The target is an SRPBCC domain-containing protein from an unclassified Microbacterium.

Target sequence: MADNVARADIDVEASPEKVWDIITTHASDVNFGAAVESDWTPGSPIVWRGEWNGKSFEDRGEIIEVERPRRLVLTHYSPMSGAEDTPENRHRLTYELSERDSGTHIEFTQDGNASESARAESEKNWRQHLAAVKEQAES

Starting nanobody, numbered sequentially along the chain: QVQLVESGGGLVQPGGRLRLSCAASGFTGQPFAYQWYRQSPGTERELVAAIRILFVIKDYGDSVKGRFTISRDNAKTTVYLEMNSLKPEDTATYYCSATYRSTTYWGRGTQVTVSS

A model of the two together, with the target as the first chain:
Amino acid sequence: MADNVARADIDVEASPEKVWDIITTHASDVNFGAAVESDWTPGSPIVWRGEWNGKSFEDRGEIIEVERPRRLVLTHYSPMSGAEDTPENRHRLTYELSERDSGTHIEFTQDGNASESARAESEKNWRQHLAAVKEQAES
Amino acid sequence: QVQLVESGGGLVQPGGRLRLSCAASGFTGQPFAYQWYRQSPGTERELVAAIRILFVIKDYGDSVKGRFTISRDNAKTTVYLEMNSLKPEDTATYYCSATYRSTTYWGRGTQVTVSS
Repeated sequence: MADNVARADIDVEASPEKVWDIITTHASDVNFGAAVESDWTPGSPIVWRGEWNGKSFEDRGEIIEVERPRRLVLTHYSPMSGAEDTPENRHRLTYELSERDSGTHIEFTQDGNASESARAESEKNWRQHLAAVKEQAES
Repeated sequence: QVQLVESGGGLVQPGGRLRLSCAASGFTGQPFAYQWYRQSPGTERELVAAIRILFVIKDYGDSVKGRFTISRDNAKTTVYLEMNSLKPEDTATYYCSATYRSTTYWGRGTQVTVSS
């Protein structure tokens, strides 16, 4: 099994601080309807909640690094993946924000994809996530 | 106005294949998940396949696992159900649904009939 990394980036015409708040404080607005709960403190949990097939589900992770407004690192695990919740089975998610003229460049990665096909599919979905962040930040 | 429109249903012989499509429109953002359900007369609606979008998690009903595949078009809001090795017991009305925020939206269904 290869460790495949999904990568996405986007340019946003808004300040890094505004983009950061969209990604963190307003995370529930850009995660496709999943409710996102965290205090955004290193070592603290993050939870994604929603309903699927009439039942509640709960993905979980940990906040690893928070360097507002430049860098956010967290992990993700879903019990629905079928894998055990071990550090090796968690995805590591990384946001890097940098200034570009009057805006922000976002670089995003997710590791731990089980195959090239899974990596490519994840990459497409993260591009849509970044597009939602852009739309929210520029509106 | 959110709309989900299924297509691709029809009559097919046992062992055959079909691809169902679900065109989604009217969402102001991306749904959390899409599902295919089916229902035969006199039975309860049952889950056939589901896909969570952001983390790409797929699930299937036991009776279709290994024969059916759910997928989504990147550039379009279209969800597919590839059905292979079809059996008479797969005969049903197939419904597309989408979960957006806390609300589930339903299509009107498309008929699949598998018979000799």

All structures and changes in binding described here are computational predictions, not experimental observations.

## Variant 1: R52Y and K58G

Changing two CDR2 residues, R52Y and K58G, gives a variant far inferior to the starting design by the score. In the starting design, binder Arg52 lies against target Trp52 and Phe57, forms a salt bridge with Asp59 and hydrogen-bonds to Ser78, while binder Lys58 pairs with target Glu121. The variant cannot be placed reliably on the target. Losing both positive charges is a plausible cause, and the starting design remains the running best.

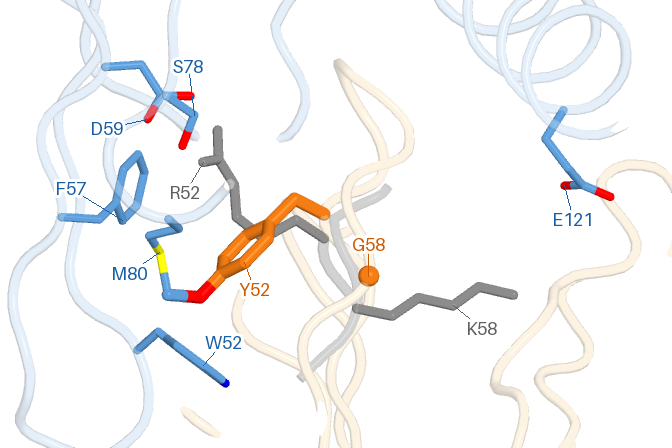
R52Y and K58G, with old side chains in gray, new ones in orange and target residues, including Trp52, Asp59 and Glu121, in blue. The close-ups each come from a single predicted structure, whose polar contacts are dashed; only those that persist from model to model count as bonds in the text.

## Variant 2: T99Q and T104D

The CDR3 pair T99Q and T104D is superior by the score and becomes the running best. Binder Thr99 only grazes target Glu51, whereas the longer Gln99 hydrogen-bonds to its backbone. Binder position 104 makes no lasting contact as either residue. The new bond may explain the gain, but neither change is tested alone.

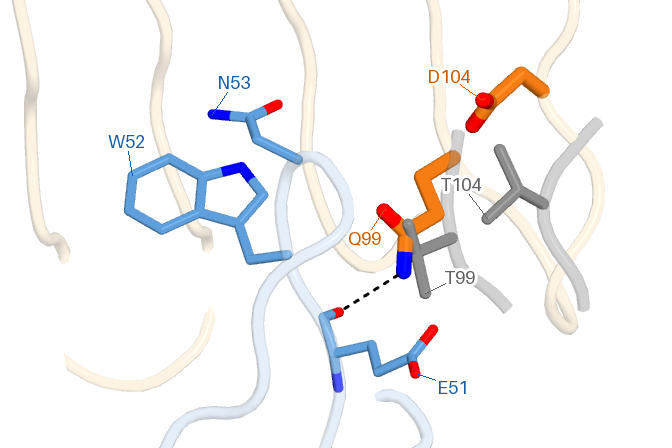
T99Q and T104D with target Glu51, Trp52 and Asn53.

## Variant 3: Q35A

Q35A, in CDR1, is inferior by the score and is dropped. Binder Gln35 makes marginal contact with target Trp52 and Asn53, and Ala35 rests against Trp52. However, binder Phe32 and Arg52 both lose contact with that tryptophan, which may outweigh what alanine adds.

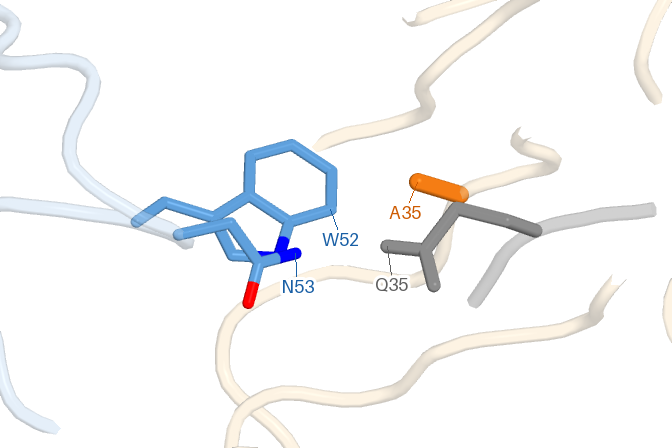
Q35A with target Trp52 and Asn53.

## Variant 4: R52I and L54N

With R52I and L54N in CDR2, the design is far inferior to the running best by the score. No dependable bound structure emerges. Isoleucine cannot replace the salt bridge from binder Arg52 to target Asp59, and asparagine puts a polar amide where binder Leu54 meets the rings of target Phe32 and Trp48. Either loss could be responsible.

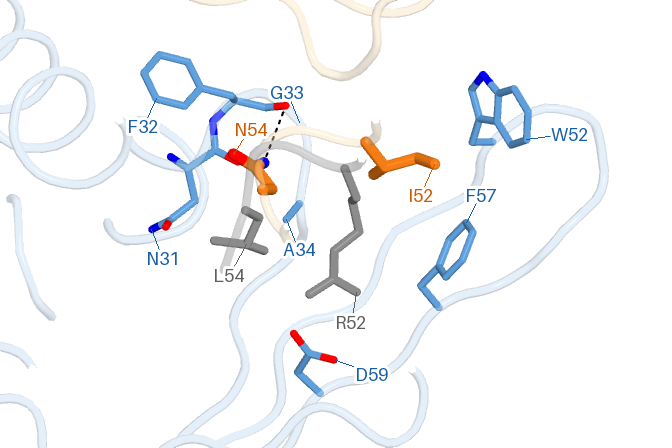
R52I and L54N near target Phe32, Trp52, Phe57 and Asp59.

## Variant 5: R52K and F55I

R52K together with F55I is much inferior by the score, and neither is kept. In the running best, binder Phe55 in CDR2 sits among target Trp48, His76, Leu93 and Trp126. The variant's placement is too uncertain to show new contacts. Isoleucine probably fills this largely aromatic pocket less well, and lysine keeps the charge of binder Arg52 without its flat guanidinium group.

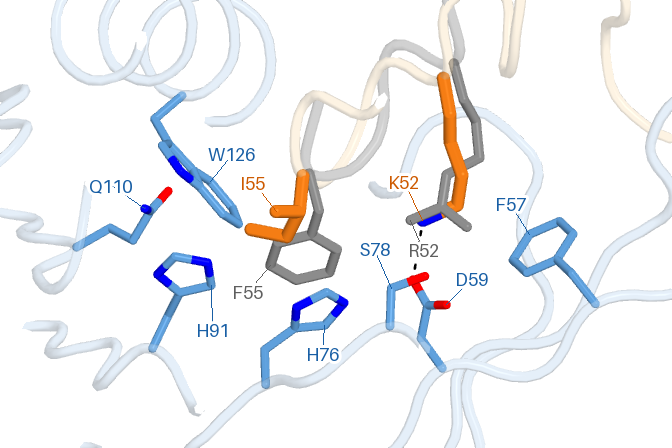
R52K and F55I near target Phe57, Asp59, His76 and Trp126.

## Variant 6: R52K and I57M

Pairing R52K with I57M also proves far inferior by the score. Binder Ile57, in CDR2, contacts target Trp52, Met80 and Ser81 in the running best, but the variant has no reliable binding geometry. Because binder Phe55 is intact this time, suspicion grows that lysine cannot stand in for Arg52, although the methionine may contribute.

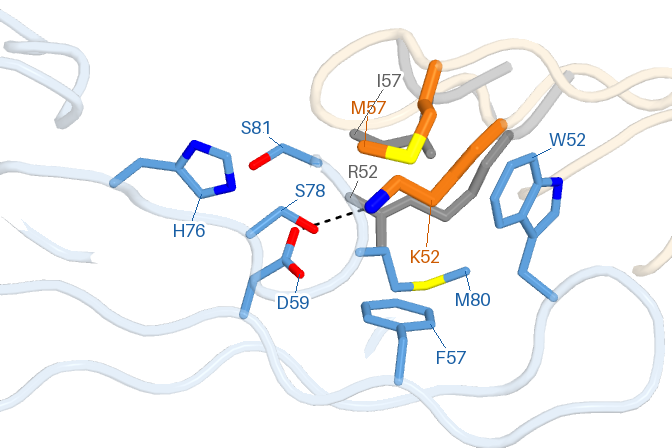
R52K and I57M near target Trp52, Asp59, Met80 and Ser81.

## Variant 7: F32M

By the score, the single CDR1 change F32M is superior, and it joins the running best. Binder Phe32 touches target Phe32, Trp52 and Phe57. Its replacement keeps target Phe57 and trades the other two for Gly33. A flexible, unbranched side chain may fit against this target loop more easily than a rigid ring.

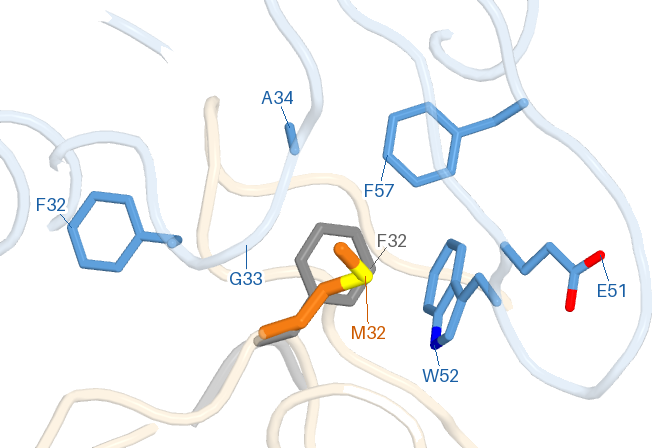
F32M with target Phe32, Gly33, Trp52 and Phe57.

## Variant 8: F55Y

Adding a hydroxyl through F55Y leaves the design far inferior by the score. Binder Tyr55 still meets target His76 and Trp126 but loses Trp48 and Leu93. The pocket seems to lack either the room or a hydrogen-bond partner for the hydroxyl, so phenylalanine stays.

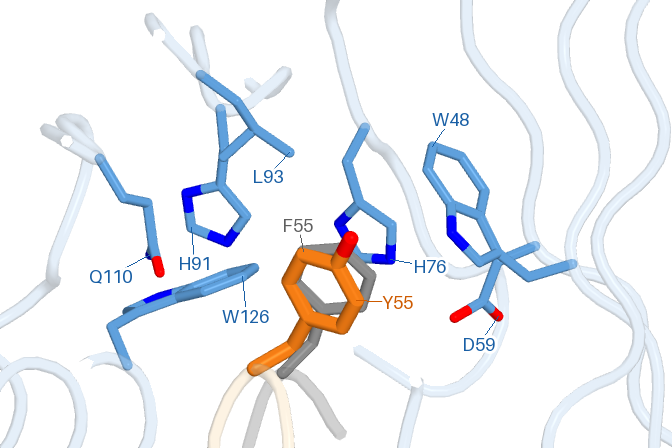
F55Y with target Trp48, His76, Leu93 and Trp126.

## Variant 9: F55L

At the same position, F55L is inferior to the running best by the score. Binder Leu55 contacts target His76 and His91 and no longer reaches Trp48, Leu93 or Trp126. Taken with the larger penalty for tyrosine, this suggests that the pocket favors a nonpolar side chain with the size and flatness of phenylalanine.

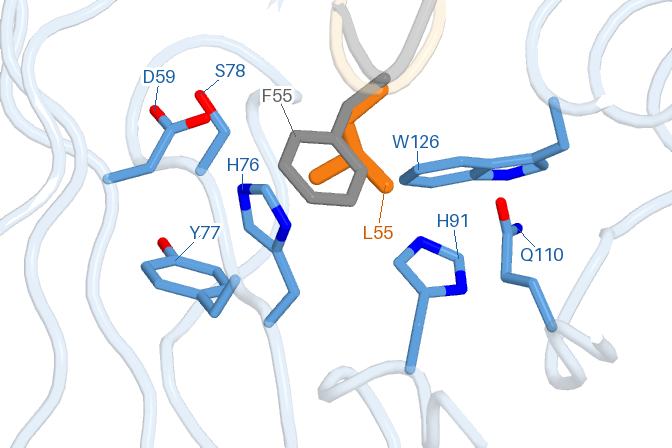
F55L with target His76, His91 and Trp126.

## Variant 10: V56I and K58Y

The CDR2 changes V56I and K58Y come out inferior by the score and are set aside. Binder Ile56 keeps valine's contact with target Glu121 and adds Asn125. Binder Tyr58, however, only brushes target Trp52 and Glu121, and the lysine's salt bridge is gone. The added packing apparently does not make up for the lost charge pair.

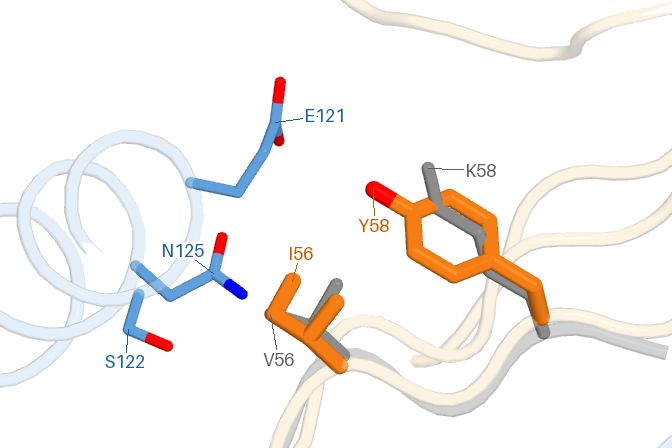
V56I and K58Y with target Glu121, Ser122 and Asn125.

## Variant 11: A50L and I57L

A50L with I57L, both in CDR2, is about level by the score, so the running best stands. Binder Leu50 lies against target Trp52, as alanine does. At binder position 57, leucine keeps target Met80 and exchanges Trp52 for Ser78 and Ser81. This surface appears to accept more than one arrangement of aliphatic side chains.

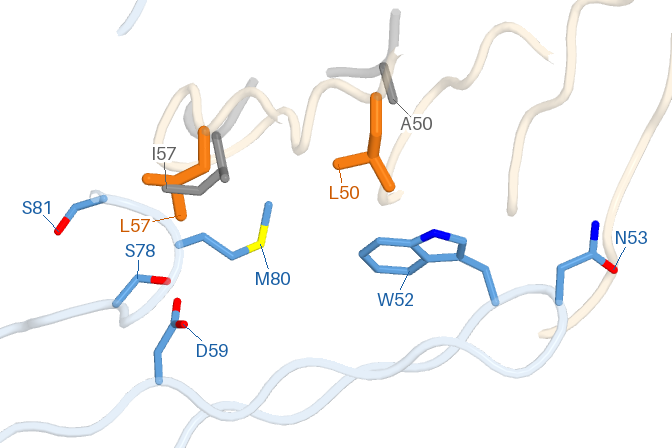
A50L and I57L with target Trp52, Ser78, Met80 and Ser81.

## Variant 12: A50Y

A50Y alone leaves the score essentially unchanged and is not carried forward. Binder Tyr50 reaches target Met80 as well as Trp52, but binder Ala33 and Arg52 lose their contacts with that tryptophan. The larger ring may simply take over packing that its neighbors otherwise supply.

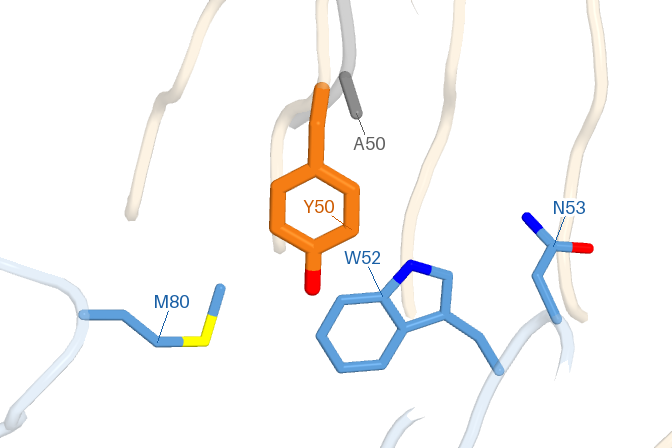
A50Y with target Trp52, Asn53 and Met80.

## Variant 13: A33V and I51Y

Combining A33V in CDR1 with I51Y in CDR2 gives a design superior by the score, which becomes the running best. Binder Val33 maintains the contact with target Trp52. Binder Ile51 hardly engages the target, whereas Tyr51 leans on Glu121 and hydrogen-bonds to both Glu121 and Asn125 on a target helix. A long side chain with a polar tip plausibly suits that polar face, though valine may share the credit.

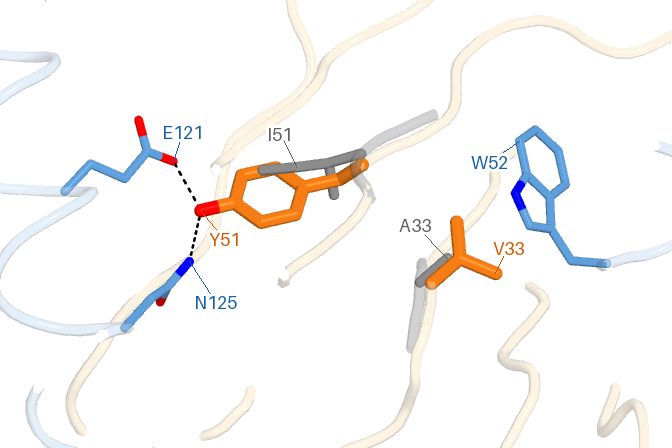
A33V and I51Y with target Trp52, Glu121 and Asn125.

## Variant 14: M32R and L54Y

M32R and L54Y make the design far inferior by the score, and both are discarded. Binder Met32 contacts target Gly33, Gly50 and Phe57, while arginine instead meets target Phe32 and bonds to the Glu51 backbone. Binder Tyr54 keeps leucine's partners, target Phe32 and Trp48, adds Asn31, Ala34 and Trp126, and hydrogen-bonds to Asn31 and Trp48. These richer contacts do not explain the result, though burying polar groups may carry a cost.

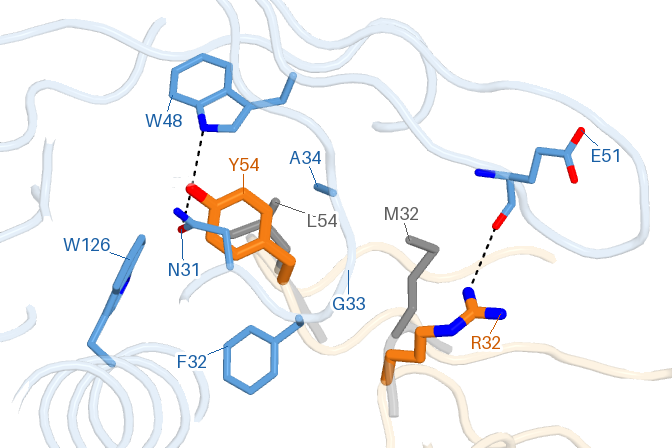
M32R and L54Y with target Asn31, Phe32, Trp48 and Glu51.

## Variant 15: V33A and I53Q

The reversion V33A, combined with I53Q in CDR2, is inferior to the running best by the score. Binder position 33 touches target Trp52 either way. Binder Ile53 rests against target Phe32 and Asn125 and bonds to Asn125 through its backbone, but Gln53 retains only Phe32. The Asn125 contacts pass to binder Leu54, suggesting an unfavorable shift of the loop, although the smaller alanine may also matter.

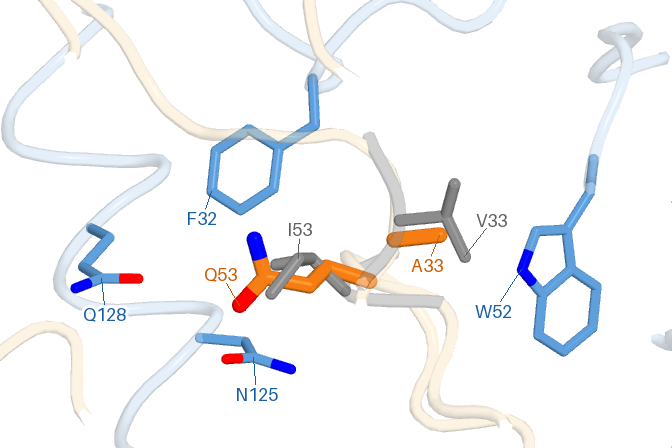
V33A and I53Q with target Phe32, Trp52 and Asn125.

## Variant 16: R52S and F55V

By the score, R52S plus F55V is far inferior to the running best. The prediction does not settle on a trustworthy complex. Serine cannot form the salt bridge to target Asp59, and valine is probably too small for the pocket lined by target Trp48, His76, Leu93 and Trp126.

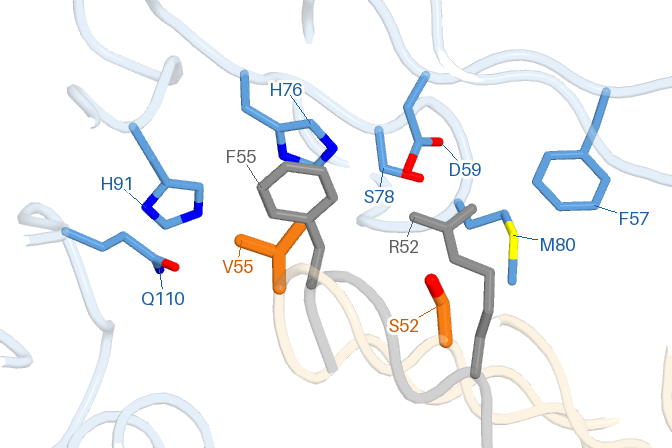
R52S and F55V near target Phe57, Asp59, His76 and Ser78.

## Variant 17: V56N and D59Q

V56N and D59Q, both in CDR2, are together superior by the score and are kept. Binder Val56 lies against target Glu121 and Ser122, whereas Asn56 hydrogen-bonds to Glu121, which binder Tyr51 now releases. Binder Asp59 has no stable partner, but Gln59 reaches target Met80. Both an amide beside the glutamate and the removal of a negative charge near an acidic surface could help, and their effects are not separated.

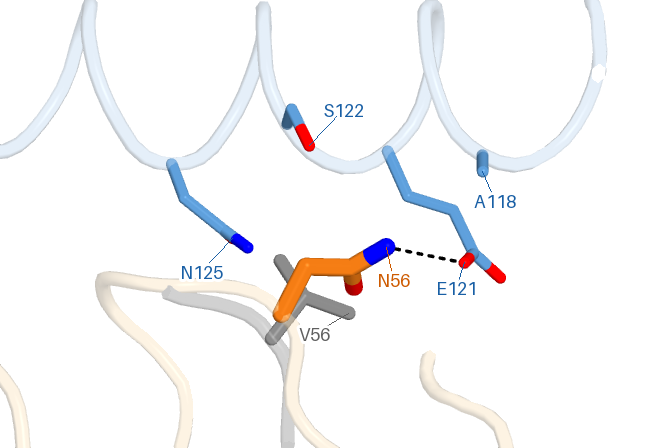
V56N with target Ala118, Glu121, Ser122 and Asn125.

## The resulting design

Variant 17 is the overall best and carries F32M, A33V, I51Y, V56N, D59Q, T99Q and T104D. It is far superior to the starting design by the score, and its interface is predicted with confidence.

Final sequence: QVQLVESGGGLVQPGGRLRLSCAASGFTGQPMVYQWYRQSPGTERELVAAYRILFNIKQYGDSVKGRFTISRDNAKTTVYLEMNSLKPEDTATYYCSAQYRSTDYWGRGTQVTVSS

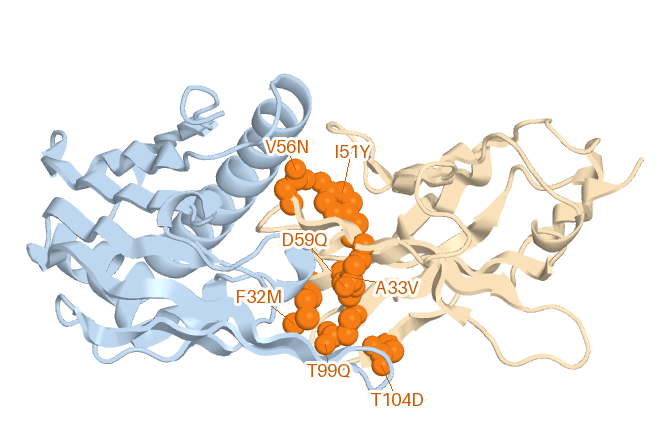
The whole final complex, with the target in pale blue, the binder in pale orange and side chains that differ from the start as orange spheres.

## What the predictions favor

The predictions favor an interface carried by CDR2. Binder position 55 prefers phenylalanine in the pocket formed by target Trp48, His76, Leu93 and Trp126, as both single changes there show. Binder Arg52 combines a salt bridge to target Asp59 with packing against aromatic rings. Every variant that replaces it loses a reliable predicted complex, although each also carries a second change. The best design also keeps aliphatic Ile53 and Leu54 against target Phe32, and Lys58 paired with target Glu121.

Around this core, the predictions favor flexible methionine at binder position 32 and neutral hydrogen-bonding groups: Tyr51 and Asn56 toward the target's Glu121 helix, and Gln99 toward its Glu51 backbone. Those three are supported only alongside their respective partners, binder Val33, Gln59 and Asp104. Binder position 50 tolerates extra bulk without benefit.

For predicted binding, the changes to avoid are replacing binder Arg52 or Phe55 and trimming Gln35 to alanine. Paired changes also argue against removing the charge at binder position 58 or placing polar side chains at 32, 53 and 54, even when they create new contacts.